Scientist: The target is the methicillin resistance regulatory protein MecI from Tissierellales.

Target sequence: MRLSNSELNVMEVIWNEKYINERNEIQALEVAKVLEKELGWKRNTTYTVLKKLIDKGAIERYYPNYTIKPLVSKEEIAITETERLIDGIFKGSAINYLSTFLSTKKLSSKDIEEIKKMLDKLDKA

Starting minibinder: SRDVELAVTEALRLANQLVAMGGEPTDEQLREAGERVARRVGNKMPLEDAISLVKIFVRALRNQ

Here is the predicted structure of the unmutated complex.
Amino acid sequence: MRLSNSELNVMEVIWNEKYINERNEIQALEVAKVLEKELGWKRNTTYTVLKKLIDKGAIERYYPNYTIKPLVSKEEIAITETERLIDGIFKGSAINYLSTFLSTKKLSSKDIEEIKKMLDKLDKA
Amino acid sequence: SRDVELAVTEALRLANQLVAMGGEPTDEQLREAGERVARRVGNKMPLEDAISLVKIFVRALRNQ
Repeated sequence: MRLSNSELNVMEVIWNEKYINERNEIQALEVAKVLEKELGWKRNTTYTVLKKLIDKGAIERYYPNYTIKPLVSKEEIAITETERLIDGIFKGSAINYLSTFLSTKKLSSKDIEEIKKMLDKLDKA
Repeated sequence: SRDVELAVTEALRLANQLVAMGGEPTDEQLREAGERVARRVGNKMPLEDAISLVKIFVRALRNQ
């Protein structure tokens, strides 16, 4: 599953222990309030992106109060993004097994971010 | 890009070698591996980044 930058901004709120309850749930209105405060998003923007996330199967909506629960973890999305990065680097190469190998290891979010930064810098050279 | 492919391939190869030797790699061993990674890409990757890349791969290979 691939998420846009806007969709990731929403998911970061939904995954954040600061905003979710013990059931790993948050109301859509709370998501909208956080994104308005942090990013200046209008509420309609947040609800539009929430609908896209529901359609992709990334979150589940509960009625009647528009309560949201993530269906994918931050780690699952990070693994997918790592796979896409590595595949983009090694496409047409005999070392495609390396992309699968690294994507199956339990790398921390910090490690993945550090690798991306290093590789982006190198790619610019 | 080719440079990224070379850096990742060399770092993983060296990390495998370090893990196969057993024990915790020394700072000298990690520095020497990082130097090889950096040279592999014409020193376009800073040595500190190359060392960090090797360290990350060693940790990933040891955590099974």

All structures and binding outcomes here are computed, not measured.

What do the binder mutations D3->I, V8->F, D49->F and I56->N do?

Colleague: That step ranks far below the starting design, our template. No reliable pose emerges, so the cause is uncertain. In helix 3, D49 gives up the charge that paired with target K121, and a polar side chain replaces I56 against target I115.

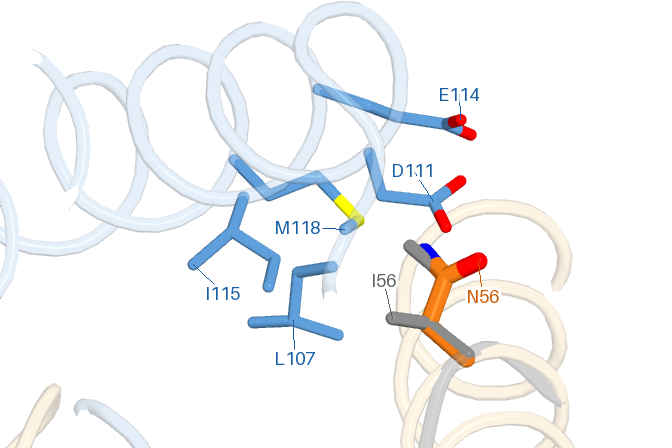
I56->N overlaid on the template pose near target D111, E114 and I115, with the old side chain gray, the new orange and target residues blue. Each close-up shows one of several predicted models, with close polar atoms joined by dashes; the text follows the consensus of the predictions, so the two can differ.

Scientist: How about L12->G, S52->F, L53->F and I56->Y?

Colleague: Predicted binding is much weaker, with no dependable pose. Glycine removes the helix 1 side chain that lay against target L98 and F101, while the aromatic rings on helix 3 may crowd target I115 and M118.

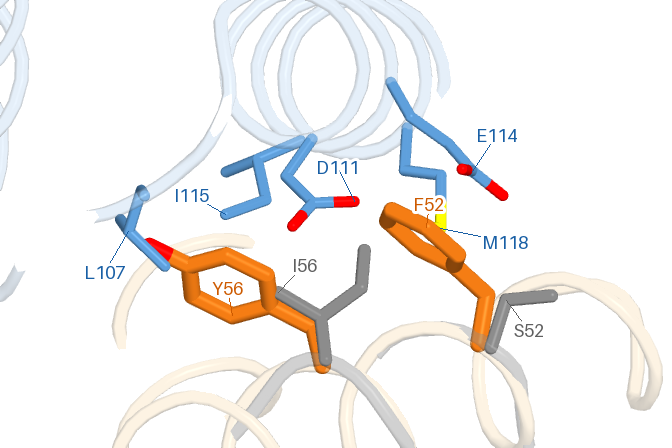
I56->Y and S52->F overlaid on the template pose near target I115 and M118.

Scientist: And S1->D, A7->Q, V41->T and K44->I?

Colleague: They rank far worse, and the binder's placement is uncertain. S1 hydrogen-bonded to target D123, which aspartate might repel. In helix 2, threonine also puts a polar group where V41 touched target L122.

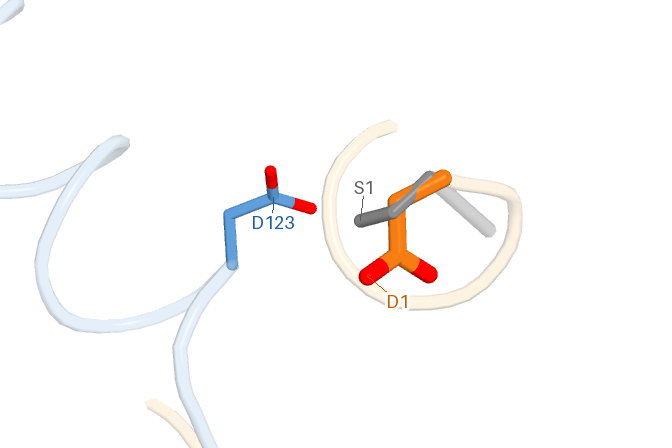
S1->D overlaid on the template pose beside target D123.

Scientist: What does N16->H do alone?

Colleague: It ranks about level, so the template stays. Neither side chain at this helix 1 position touches the target consistently, although binder L12 picks up contact with target Y97.

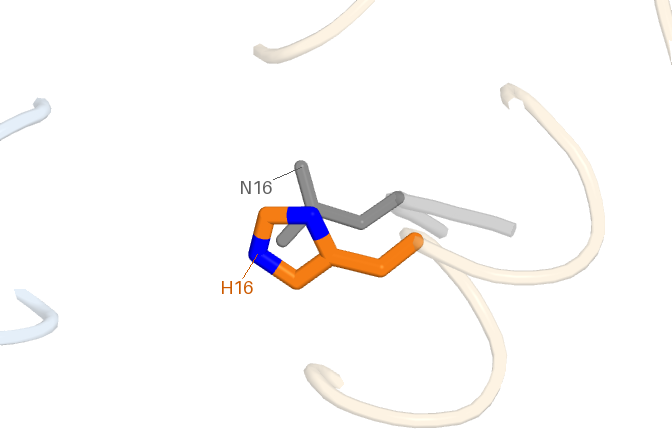
N16->H, with no target residue near enough to draw.

Scientist: What about V4->A, V8->I, N16->T and S52->R?

Colleague: The ranking hardly moves, and they aren't kept. In a shifted pose, T16 reaches target I79 and R52 forms a salt bridge with target E114. But the smaller A4 loses target L122 and D123, and I8 loses target F90, so gains and losses may cancel.

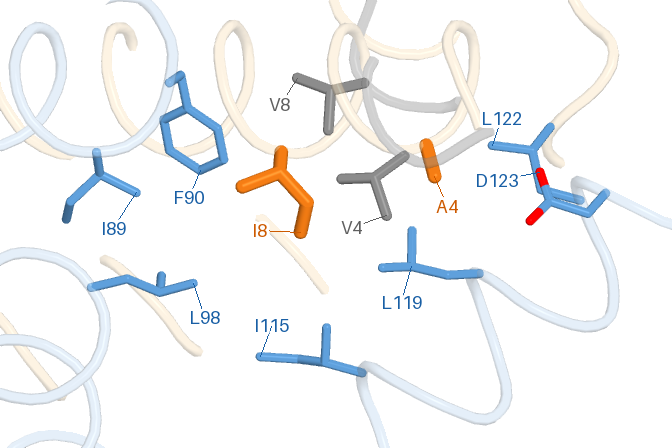
V4->A and V8->I near target F90, L119, L122 and D123.

Scientist: How do E5->M, A7->V, R59->L and A60->Y fare?

Colleague: That variant ranks lower, without a trustworthy pose. E5 hydrogen-bonded to target S93, and R59, on helix 3, paired with target D111. Their hydrophobic replacements cannot do the same, which may contribute.

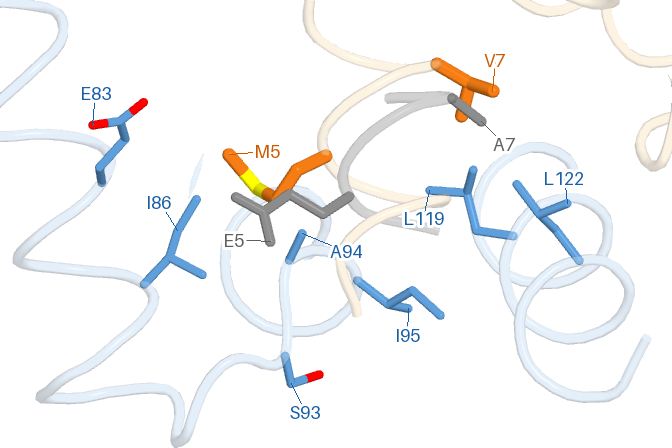
E5->M and A7->V near target S93, I95 and L122.

Scientist: What happens with R13->K, N16->H, M21->K and F57->L?

Colleague: This design is predicted to bind more tightly and becomes the template. The pose shifts, engaging helix 1 positions that had no steady partner. K13 lies against target I79 and T82 and forms a salt bridge with E83. H16 hydrogen-bonds to target T82 and Y97, and K21 meets target E75. On helix 3, F57 rested on target L102, whereas L57 only grazes target L98 and F101.

N16->H alone made little difference, so its new bonds probably depend on the accompanying mutations. None can take sole credit.

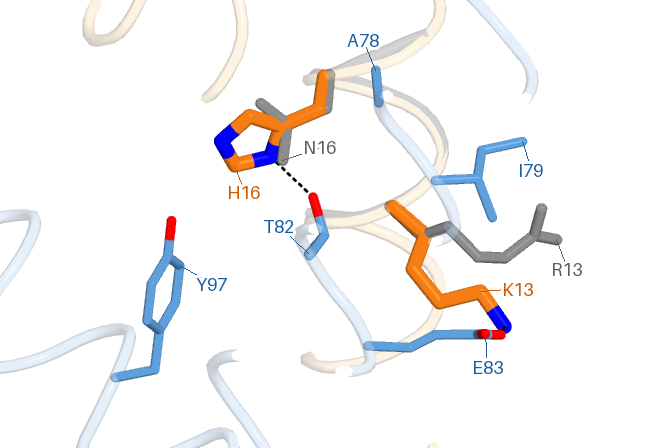
R13->K and N16->H near target T82, E83 and Y97, with the old binder overlaid on the new pose.

Scientist: On that template, what does V8->K do?

Colleague: It ranks far lower, and no pose is convincing. V8, in helix 1, sat among target A94, L98 and L119. Burying a charge in that hydrophobic patch is probably costly.

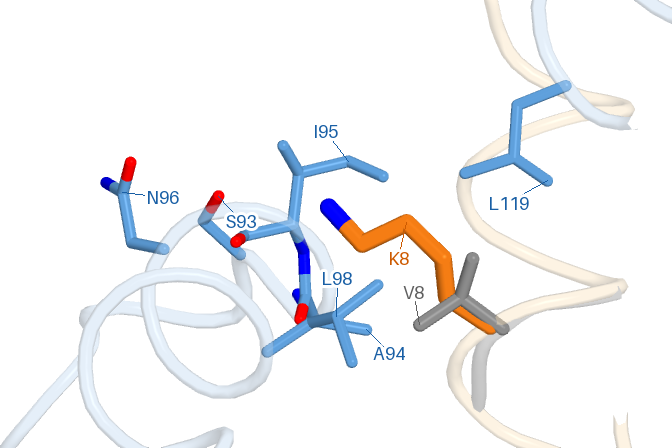
V8->K overlaid on the template pose near target A94, L98 and L119.

Scientist: And E5->A?

Colleague: Weaker binding is predicted. E5 hydrogen-bonded to target S93 and the backbone of A94 and I95, at the start of a helix, where a carboxylate is often welcome. Alanine cannot make those bonds and touches target E83 in a shifted pose, suggesting that glutamate anchors helix 1.

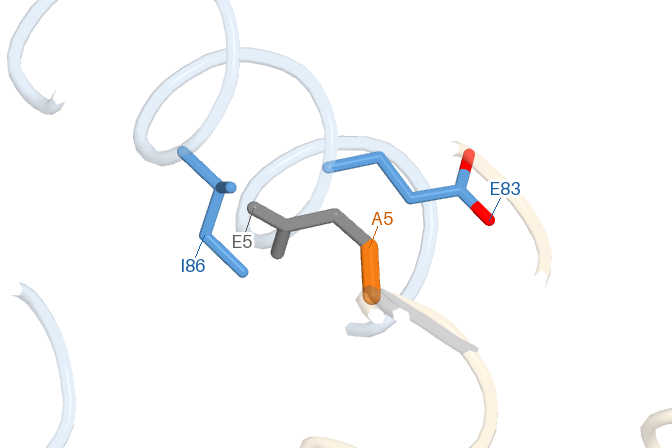
E5->A near target E83 and I86, with the old binder overlaid on the new pose.

Scientist: What comes of V4->E, T9->I, V41->W and L53->N?

Colleague: The step ranks much worse and leaves the pose unresolved. V4 nestled against target I95, L119 and L122, and L53 against target I115 and M118. Polar replacements probably suit those surfaces poorly, and E4 could also repel target D123.

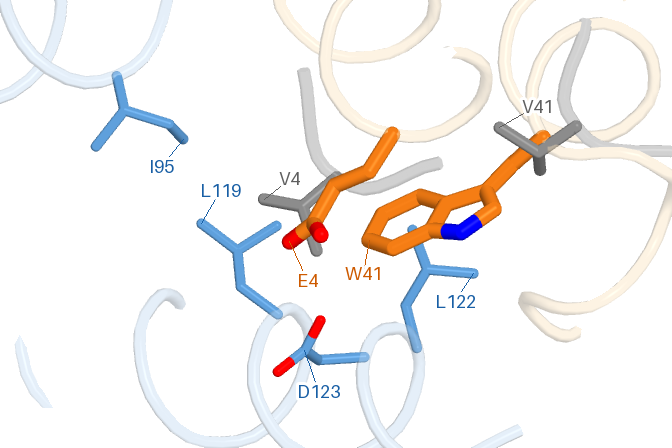
V4->E and V41->W overlaid on the template pose near target I95, L119, L122 and D123.

Scientist: How does I56->W compare?

Colleague: It ranks lower. On helix 3, tryptophan keeps target D111 and I115 and trades E114 for L107. Farther away, binder E5 loses its hydrogen bonds to target S93 and A94 and approaches the like-charged target D87. The bulky ring may disturb how the whole binder sits.

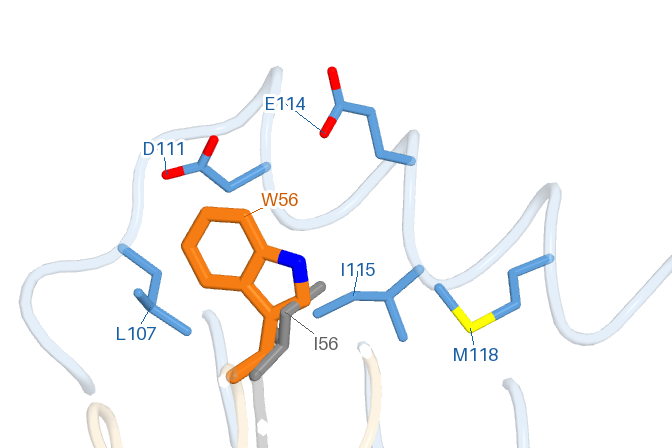
I56->W among target L107, D111, E114 and I115.

Scientist: What about L57->G?

Colleague: It is predicted to bind far more weakly, with no reliable placement. L57 only brushed target L98 and F101, so its contacts don't explain such a drop. Glycine may destabilize helix 3 or leave a cavity in the binder.

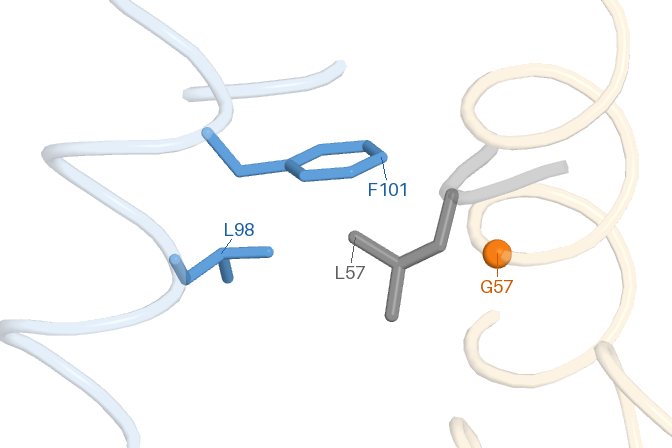
L57->G near target L98 and F101.

Scientist: And D3->N, M45->I, D49->N and L57->M?

Colleague: Together they rank far worse, and the pose is uncertain. N49 lacks the charge for the salt bridge to target K121, and branched isoleucine may fit poorly where loop residue M45 met target M118 and L122. The effects can't be separated.

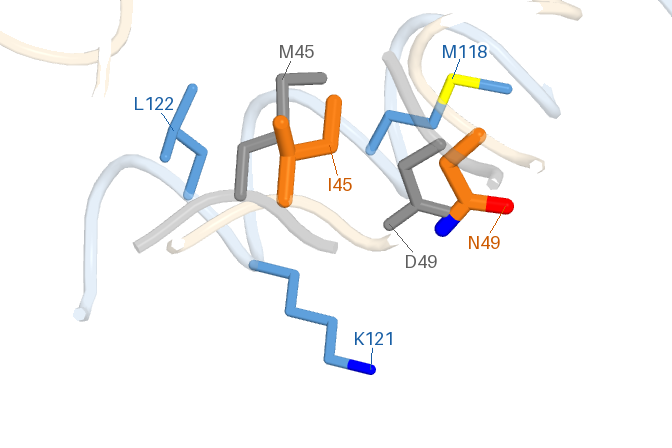
D49->N and M45->I near target M118, K121 and L122.

Scientist: What does A20->K do?

Colleague: It ranks worse. A20, on helix 1, fitted against target K74 and E75, but lysine finds no steady partner. Binder Q17 and K21 also lose target E75, and H16 loses its hydrogen bond to target Y97. The spot may be too tight for a long side chain.

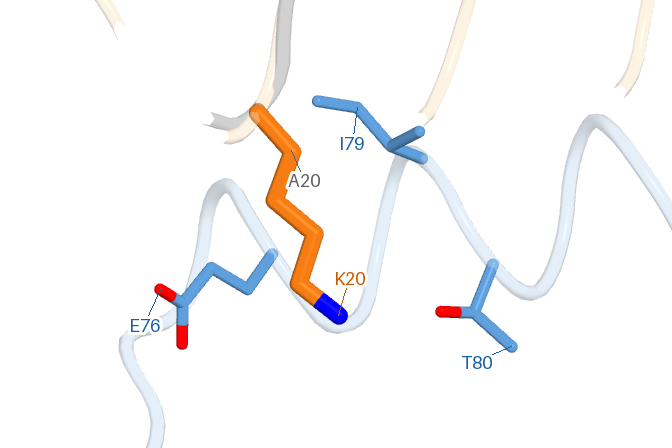
A20->K near target E76, I79 and T80, with the old binder overlaid on the new pose.

Scientist: How about T9->Y?

Colleague: Tighter binding is predicted, making this the template. T9 scarcely reached target I86 and A94. Tyrosine extends from helix 1 across target E83, I86, D87 and A94 and hydrogen-bonds to D87. Its ring and hydroxyl seem to suit this partly hydrophobic, partly acidic patch, even though binder V41 loses target L122.

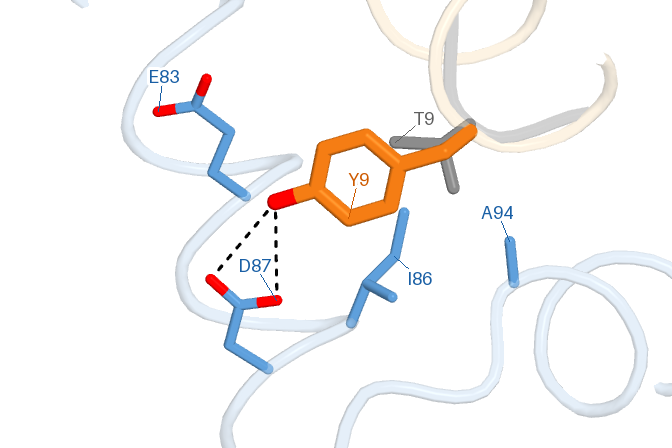
T9->Y beside target E83, I86, D87 and A94.

Scientist: And Q17->A?

Colleague: It ranks higher and is kept. Alanine touches target E75 and I79 as glutamine did, while K21, a turn along helix 1, gains a salt bridge with target E75. The shorter side chain may leave room for that pairing.

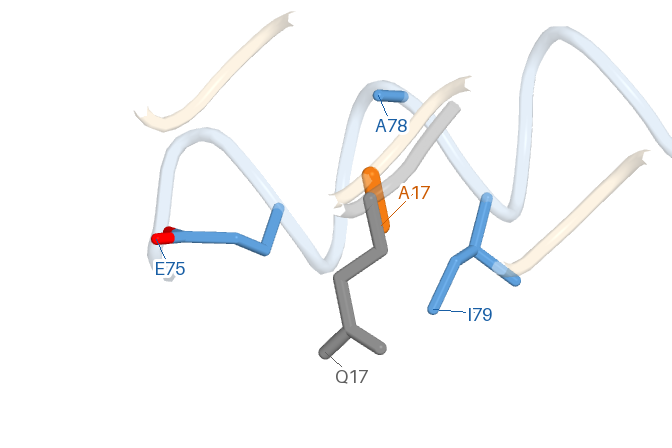
Q17->A beside target E75, A78 and I79.

Scientist: Which design is best overall?

Colleague: The one carrying T9->Y, R13->K, N16->H, Q17->A, M21->K and F57->L. It ranks far better than the start, with a confidently predicted interface.

Final sequence: SRDVELAVYEALKLAHALVAKGGEPTDEQLREAGERVARRVGNKMPLEDAISLVKILVRALRNQ

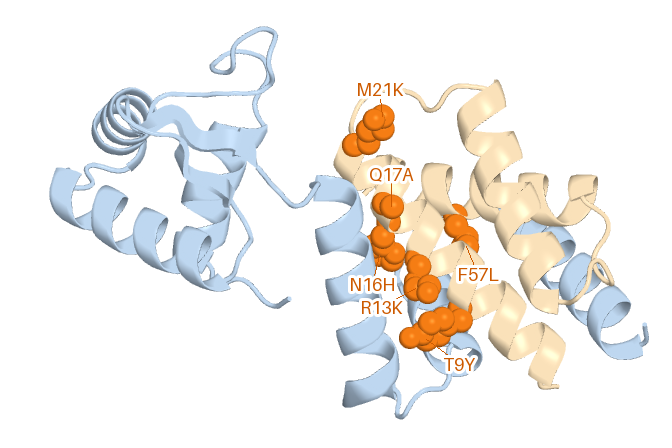
The final complex, with the target pale blue, the binder pale orange and side chains that differ from the start as orange spheres.

Scientist: So what does this target want from a binder?

Colleague: The predictions favor hydrophobic side chains at binder positions 4, 8, 12, 53 and 56, covering target I86, I95, L98, I115, M118, L119 and L122. Along helix 1, they favor matched polar partners: E5 for target S93 and the adjoining backbone, Y9 for target D87, H16 for target Y97, and K13 and K21 for target E83 and E75. Alanine suits positions 17 and 20. On helix 3, D49 and R59 pair with target K121 and D111, though neither was changed alone.

They disfavor lysine at binder positions 8 or 20, tryptophan at 56, glycine at 57 and losing the glutamate at 5.